Engineer: The target is a DUF3050 domain-containing protein: MHPKISKIQESIAPLRQQIINHKVYTEISELEDLRIFMEHHIYAVWDFMSLLKALQVNLTCTTLPWVPVGDAVTRQLINEIVAGEEADVDAHGNVKSHFELYLDAMAQCGADVSTINKLLISLNNGRSLEMALELAQVPAAGQAFINSTFETINSNQAHLQAASFTFGREDLIPNMFLSMVNDLNSTQPEQVSDFKYYLERHIEVDGDHHSHLALSMTEKLCSADEAFWLEAEETAKQALQQRINLWDAAYAAIVKNKAVLVS

The starting nanobody, numbered sequentially along its chain, is: EVQLLESGGGLVQPGGSLRLSCAASGFTVNDYAMSWVRQAPGKGPEWVSGIAARTGKTYYADSVKGRFTISRDNSKNTLYLQMNSLRAEDTAVYYCARSSSVVYLLSFDYRGQGTLVTVSS

In silico complex, binder last:
């Protein structure tokens, strides 16, 4: 393990623990709580592809005529994940992106999909990201999360994008959450089976293989540049803090909904 | 087998109206997000309108909002597009499309052969 990678991992460890131990996970006890969580989580699921595509644009050849440039192992990582994210299959063999799998899971459990659909239709109509977020009325925490991701994307600095991807977008899902989803699926499979399938596809997908390659990508981009290593560390912290803020908002929404039901 | 059969296209003058129909078989229209997509001569495909599975919420491209109305008749398993105040730039082949996801409106796994709409004086 490169010493600078180990240093970043130690530096971000408190933020990773805040995500793993986040109170949102203990607050999800019923299907309605899961719906609210997914209605916040969807924005991180959606914008991940833009970060990945930014890496593809910057670290592989996406122009014509094609010339294979850059680090071959980095190209392998990026293109394997792109293919897995955009060209996967559902449990019935129908071709879908992971985003579409998540939307099907939201629909199955009764979560609101109209806001994310309005966002994407506005973007397809050519609206700017800022305008599309407002017109769809994306929750403030979702807008903040997306805007932070796009600050990193729009920097056009590959080491920042790689650090955010490698350290900031790891799904840190605690076992208690997986157990809760499995329990719901055993009693209500017609409402959560698609979400269980989504989680299995995402979590089993190679934490070790892709995580190792992602660490190598970040190491190569920072190389011997002390400023790049410091910037990578700061970007990783910012990305994790935005996930914490998104989870804080999901938690608050769940608690607020429970209070309304009691009154 | 999934099939989508569009009809109702034709020649119409600017300002006129047409109603397109899409007869679906092999699946229940109400269970899927459904869309109309058009392709003008020499242009790429353009998403026009969509209707959500079950809830029936409708969505429109800015270019047709206020002039076009998407609807469905679940008893006939048929999708419709009512097109009013037609303009020359609405000239295109119109396709009925089924979403690749039950709820996502902008990605498709099946479409029909299309029906030609020509708006010309």
């Amino acid at each position: 393990m490169h010493p600078k990678i180990s240093k970043i991992q130690e530096s971000i460890a408190p933020l990773r623990q805040q995500i793993i131990n986040h109170k949102v996970y203990t607050e999800i006890s019923e299907l309605e709580d899961l719906r609210i969580f997914m209605e916040h989580h969807i924005y991180a699921v959606w914008d991940f592809m833009s970060l990945l595509k930014a890496l593809q644009v910057n670290l592989t050849c996406t122009t014509l005529p094609w010339v294979p440039v850059g680090d071959a192992v980095t190209r392998q990582l990026i293109n394997e994940i792109v293919a897995g994210e955009e060209a996967d299959v559902d449990a019935h063999g129908n071709v879908k992106s992971h985003f579409e799998l998540y939307l099907d899971a939201m629909a199955q459990c009764g979560a609101d999909v109209s806001t994310i659909n309005k966002l994407l239709i506005s973007l397809n109509n050519g609206r700017s990201l800022e305008m599309a977020l407002e017109l769809a009325q994306v929750p403030a925490a979702g807008q903040a999360f997306i805007n932070s991701t796009f600050e990193t994307i729009n920097s056009n600095q590959a080491h920042l994008q790689a650090a955010s991807f490698t350290f900031g977008r790891e799904d840190l899902i605690p076992n208690m959450f997986l157990s809760m989803v499995n329990d719901l699926n055993s009693t209500q499979p017609e409402q959560v089976s698609d979400f269980k399938y989504y989680l299995e596809r995402h979590i089993e997908v190679d934490g070790d293989h892709h995580s190792h390659l992602a660490l190598s990508m970040t190491e190569k981009l920072c190389s011997a540049d002390e400023a790049f290593w410091l910037e990578a560390e700061e970007t990783a912290k910012q990305a994790l803090q935005q996930r914490i803020n998104l989870w804080d908002a999901a938690y608050a929404a769940i608690v607020k909904n429970k209070a309304v039901l009691v009154s | 087998e999934v099939q989508l059969l569009e009809s109702g296209g034709g020649l119409v003058q600017p300002g006129g109206s047409l109603r397109l129909s899409c007869a679906a078989s092999g699946f229940t229209v109400n269970d899927y997000a459904m869309s109309w997509v058009r392709q003008a001569p020499g242009k790429g495909p353009e998403w026009v309108s969509g209707i959500a599975a079950r809830t029936g919420k409708t969505y429109y491209a800015d270019s047709v909002k206020g002039r076009f109305t998407i609807s469905r008749d679940n008893s006939k398993n048929t999708l419709y597009l009512q097109m009013n105040s037609l303009r020359a730039e609405d000239t295109a082949v119109y396709y009925c499309a089924r979403s690749s996801s039950v709820v996502y409106l902008l990605s498709f796994d099946y479409r029909g052969q299309g029906t030609l709409v020509t708006v010309s004086s």

Analyst: All structures and binding effects here are computed predictions, not experimental measurements.

Engineer: Would S107R likely compromise the binder's hold on the target?

Analyst: Yes, likely severely. S107, in the binder's CDR3, hydrogen bonds to target E100, whereas the arginine variant has no reliable pose. Arginine can pair with glutamate, so its length may be the trouble. The starting design remains the current lead.

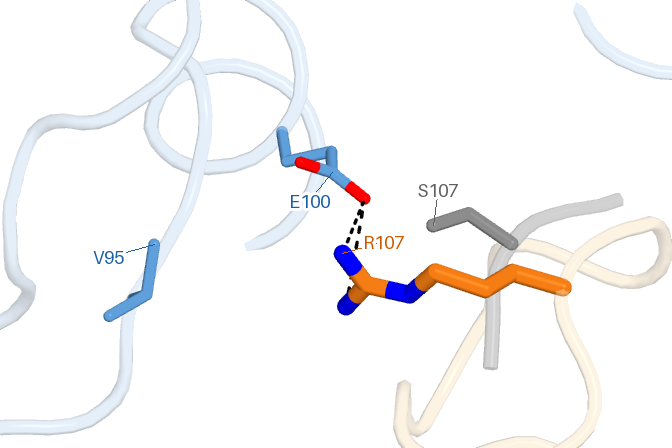
S107R beside target V95 and E100, with the old side chain gray, the new one orange and target residues blue. The close-ups each come from a single predicted structure, whose polar contacts are dashed; the text follows the consensus of the predictions, so the two can differ.

Engineer: Any binding penalty from V103L?

Analyst: Yes, a large predicted penalty. In CDR3, V103 nestles against target L103, A107 and V113, and its backbone hydrogen bonds to target N117. With leucine, the binder cannot be placed confidently. Both side chains are hydrophobic, which suggests that size and shape matter here.

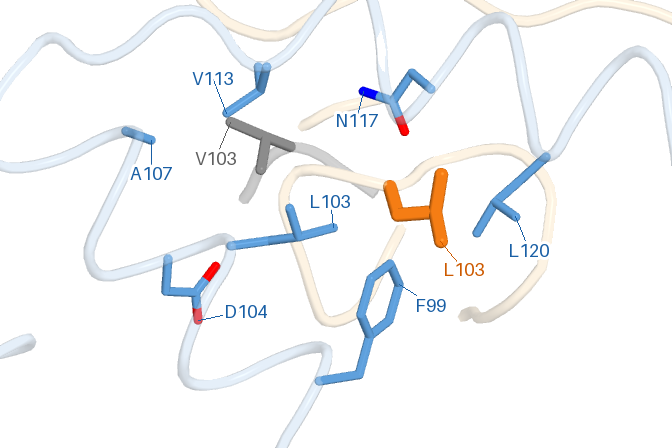
V103L laid onto the earlier design's pose, among target L103, A107, V113 and N117.

Engineer: Is binding lower or higher after S101K?

Analyst: Much lower, as modelled. The CDR3 serine hydrogen bonds to target D104, and no trustworthy complex emerges with lysine. Despite its complementary charge, lysine may be too long to replace that close contact.

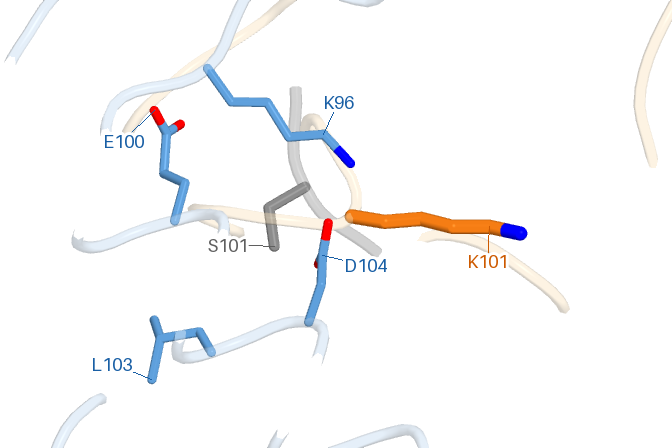
S101K overlaid on the earlier design's pose, near target K96, E100, L103 and D104.

Engineer: Can you tell me whether K57S improves or worsens binding?

Analyst: It improves predicted binding and joins the current lead. K57, in CDR2, only grazes target S114, and serine makes no lasting contact. Removing a flexible, unpaired charge may help, though the contacts don't establish that.

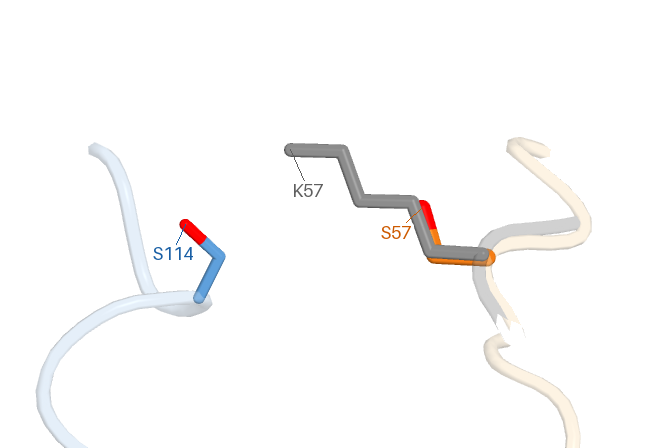
K57S near target S114.

Engineer: Is L106N deleterious to binding?

Analyst: Yes, strongly so in the prediction. This CDR3 leucine rests against target L120, I121 and N124, while the asparagine variant finds no dependable pose. A polar amide probably suits that largely hydrophobic stretch of helix poorly.

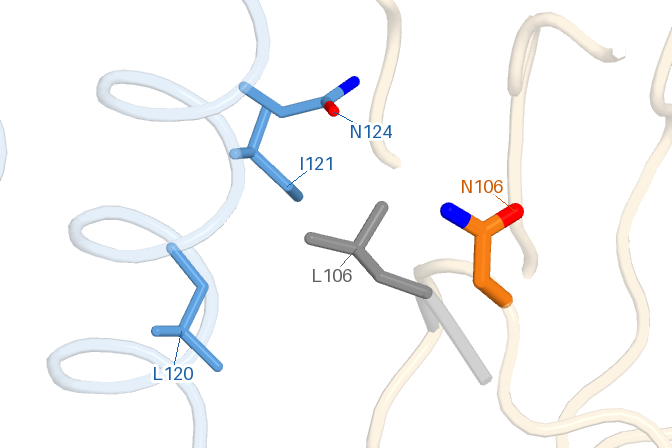
L106N beside target L120, I121 and N124.

Engineer: After L105H, how well does this binder bind?

Analyst: Probably far less well. The CDR3 leucine just brushes target N117 and I121, and histidine sits against I121. Those contacts don't explain so large a drop, although a more polar ring may be unwelcome there.

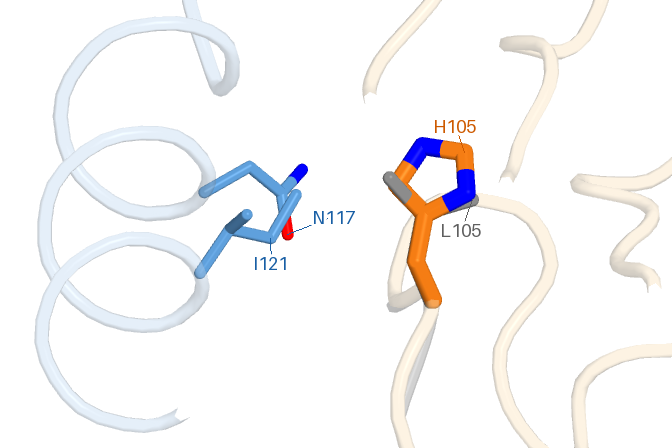
L105H near target N117 and I121.

Engineer: Would S107N likely compromise the hold on the target?

Analyst: Yes, probably by a lot. It replaces the serine that bonds to target E100, and the binding pose becomes uncertain. Asparagine can also donate hydrogen bonds, so this step and S107R together suggest a need for serine's small size and geometry.

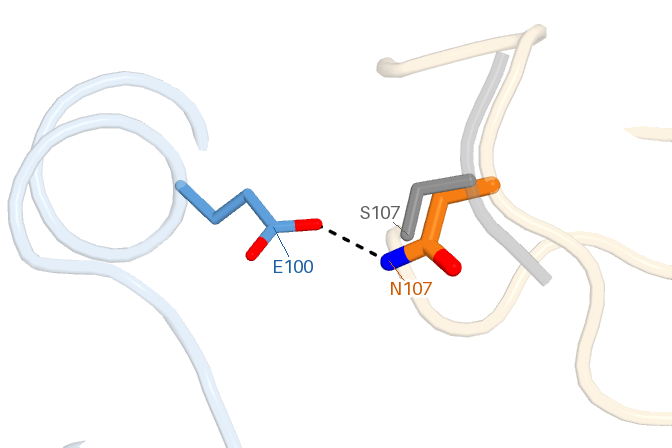
S107N beside target E100.

Engineer: Any binding penalty from N30D?

Analyst: None predicted, and no bonus either, so it isn't kept. Neither residue at this CDR1 position touches the target consistently. Elsewhere, binder R54 gains a hydrogen bond to the backbone of target A107, while binder S101 loses its packing against target E100.

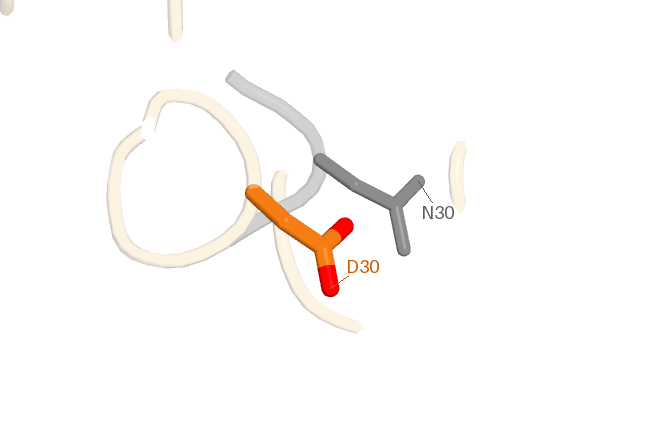
N30D, with no target residue close enough to draw.

Engineer: Is binding lower or higher after A53G?

Analyst: Higher in the prediction, so the current lead becomes A53G/K57S. This CDR2 position has no persistent target contact before or after. However, binder S100 switches its hydrogen bond from target E100 to the backbone of target V95, and binder S101 stops leaning on E100. Glycine's flexibility may let the loops settle differently.

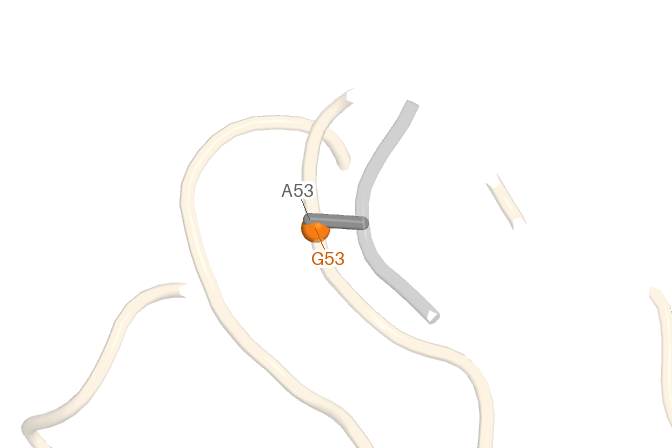
A53G, with no target residue near enough to show.

Engineer: Can you tell me whether S101A improves or worsens binding?

Analyst: It greatly worsens computed binding. Alanine lies against target E100 but lacks the hydroxyl that bonds to target D104. Taken with S101K, that points to a small hydrogen bond donor at this position.

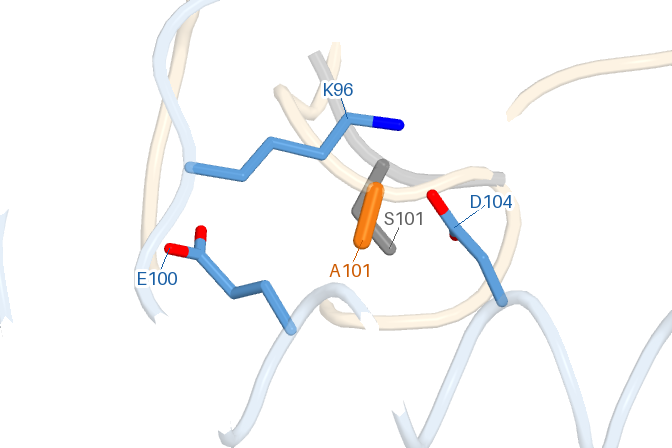
S101A near target K96, E100 and D104.

Engineer: Is A52E/S57K deleterious to binding?

Analyst: No, it is predicted to be advantageous. Neither old CDR2 residue holds a steady contact, but E52 hydrogen bonds to target N117, and K57 forms a salt bridge with D112 in a target loop. Binder D62 loses a backbone hydrogen bond to target N125.

Lysine now has a charge partner it lacks in the starting design, which may reconcile this step with K57S, though neither substitution can take the credit alone. Both carry forward, and with K57 restored, the current lead is A52E/A53G.

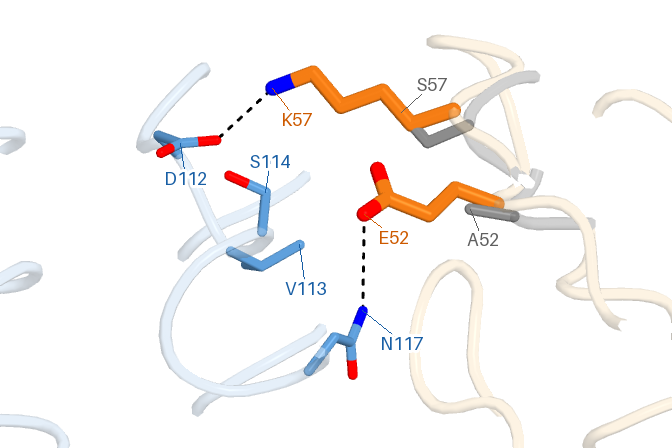
A52E/S57K beside target D112, V113, S114 and N117.

Engineer: After Y59R, how well does the binder bind?

Analyst: Probably less well than the current lead. The CDR2 tyrosine spreads across target S114, N117, K118 and I121. Arginine keeps the I121 contact and hydrogen bonds to S114, a residue binder K57 now bonds to as well. Those bonds apparently don't repay the loss of the ring's broad packing.

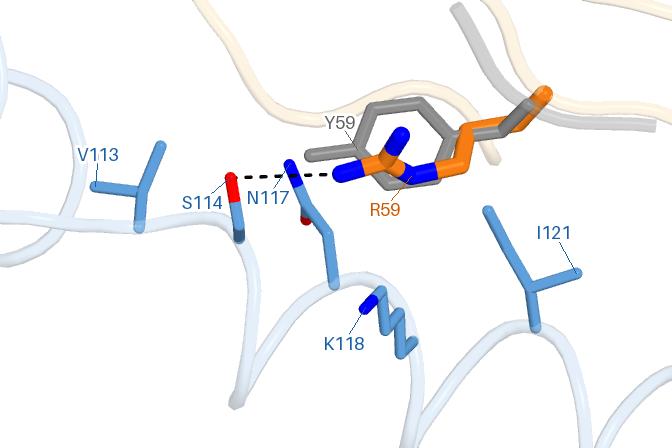
Y59R among target S114, N117, K118 and I121.

Engineer: Would E52R likely compromise the binder's hold?

Analyst: Yes, a sharp weakening is expected. Glutamate's hydrogen bond to target N117 gives way to glancing contact with V113, S114 and N117. The binder also loses K57's salt bridge to target D112, Y59's packing against target K118 and V102's backbone bond to target D104. A longer, positive side chain may repel K57 and unsettle its surroundings.

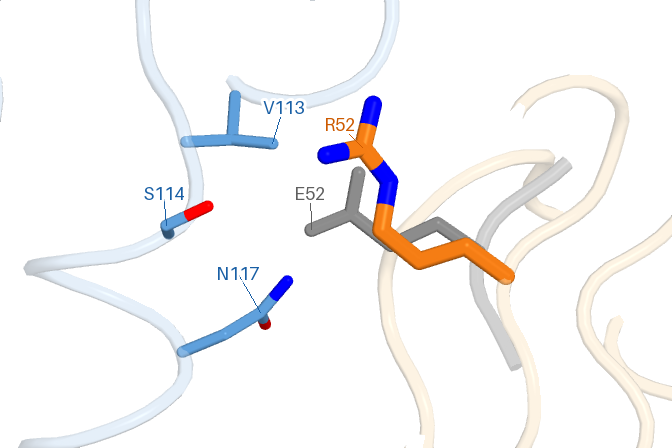
E52R near target V113, S114 and N117.

Engineer: Any binding penalty from R54T/L106D?

Analyst: Yes, a heavy one in the prediction, with no convincing pose. In the current lead, R54 in CDR2 has no stable target contact, whereas L106 covers target L120, I121 and N124. Putting a charge on that patch is the likelier cause, given L106N, but this step doesn't separate the substitutions.

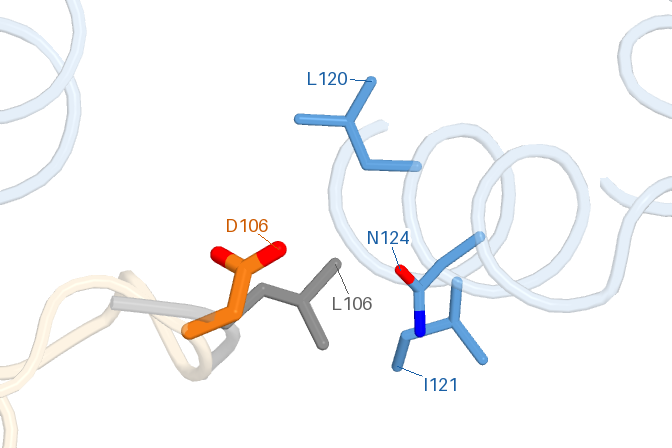
L106D laid onto the earlier design's pose, beside target L120, I121 and N124.

Engineer: Is binding lower or higher after R54G?

Analyst: Neither; it is modelled as essentially the same, and the current lead stands. Neither arginine nor glycine engages the target steadily. That tolerance supports L106D as the main problem in the previous step.

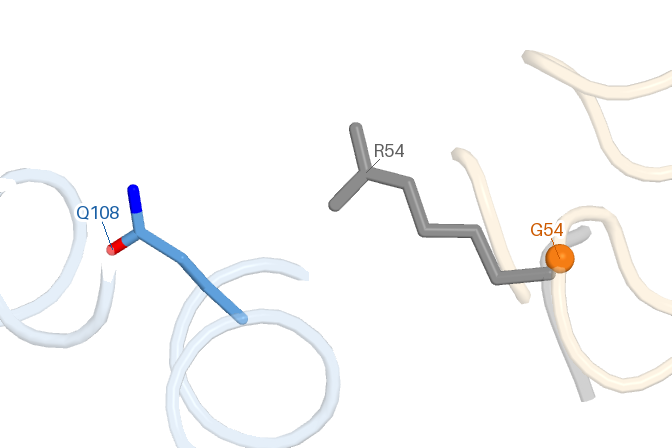
R54G near target Q108.

Engineer: Which design comes out best overall?

Analyst: A52E/A53G, which has a confidently modelled interface and is predicted to bind far better than the starting design: EVQLLESGGGLVQPGGSLRLSCAASGFTVNDYAMSWVRQAPGKGPEWVSGIEGRTGKTYYADSVKGRFTISRDNSKNTLYLQMNSLRAEDTAVYYCARSSSVVYLLSFDYRGQGTLVTVSS

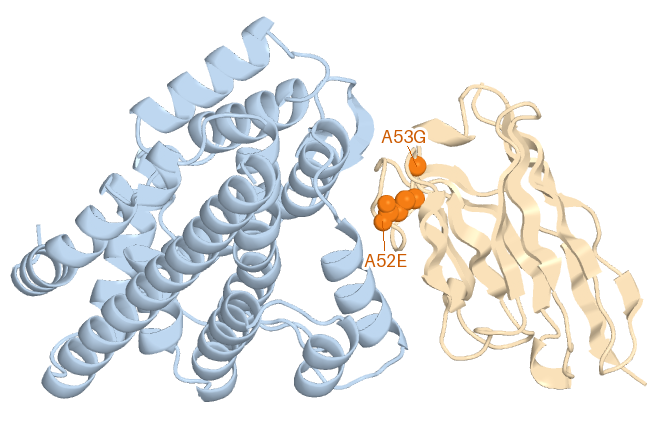
The whole final complex, with the target pale blue, the binder pale orange and side chains that differ from the start as orange spheres.

Engineer: What does this target want from a binder?

Analyst: The predictions favor a closely fitting CDR3 against the target's helices. That means a compact valine at binder position 103, leucines at 105 and 106, and small hydroxyl side chains at 101 and 107 for target D104 and E100. Binder Y104 covers target F99, E100, L103 and L120, while framework W47 meets target I121 and D62 pairs with target R127, though no substitution probes those three.

In CDR2, they favor an aromatic ring at 59, glycine at 53, and E52 together with K57 to reach target N117 and D112. Binder positions 30 and 54 look tolerant of the single substitutions tried. The predictions argue against larger side chains at 101, 103 or 107, losing the hydroxyl at 101, histidine at 105, polar or charged residues at 106, and arginine at 52 or 59.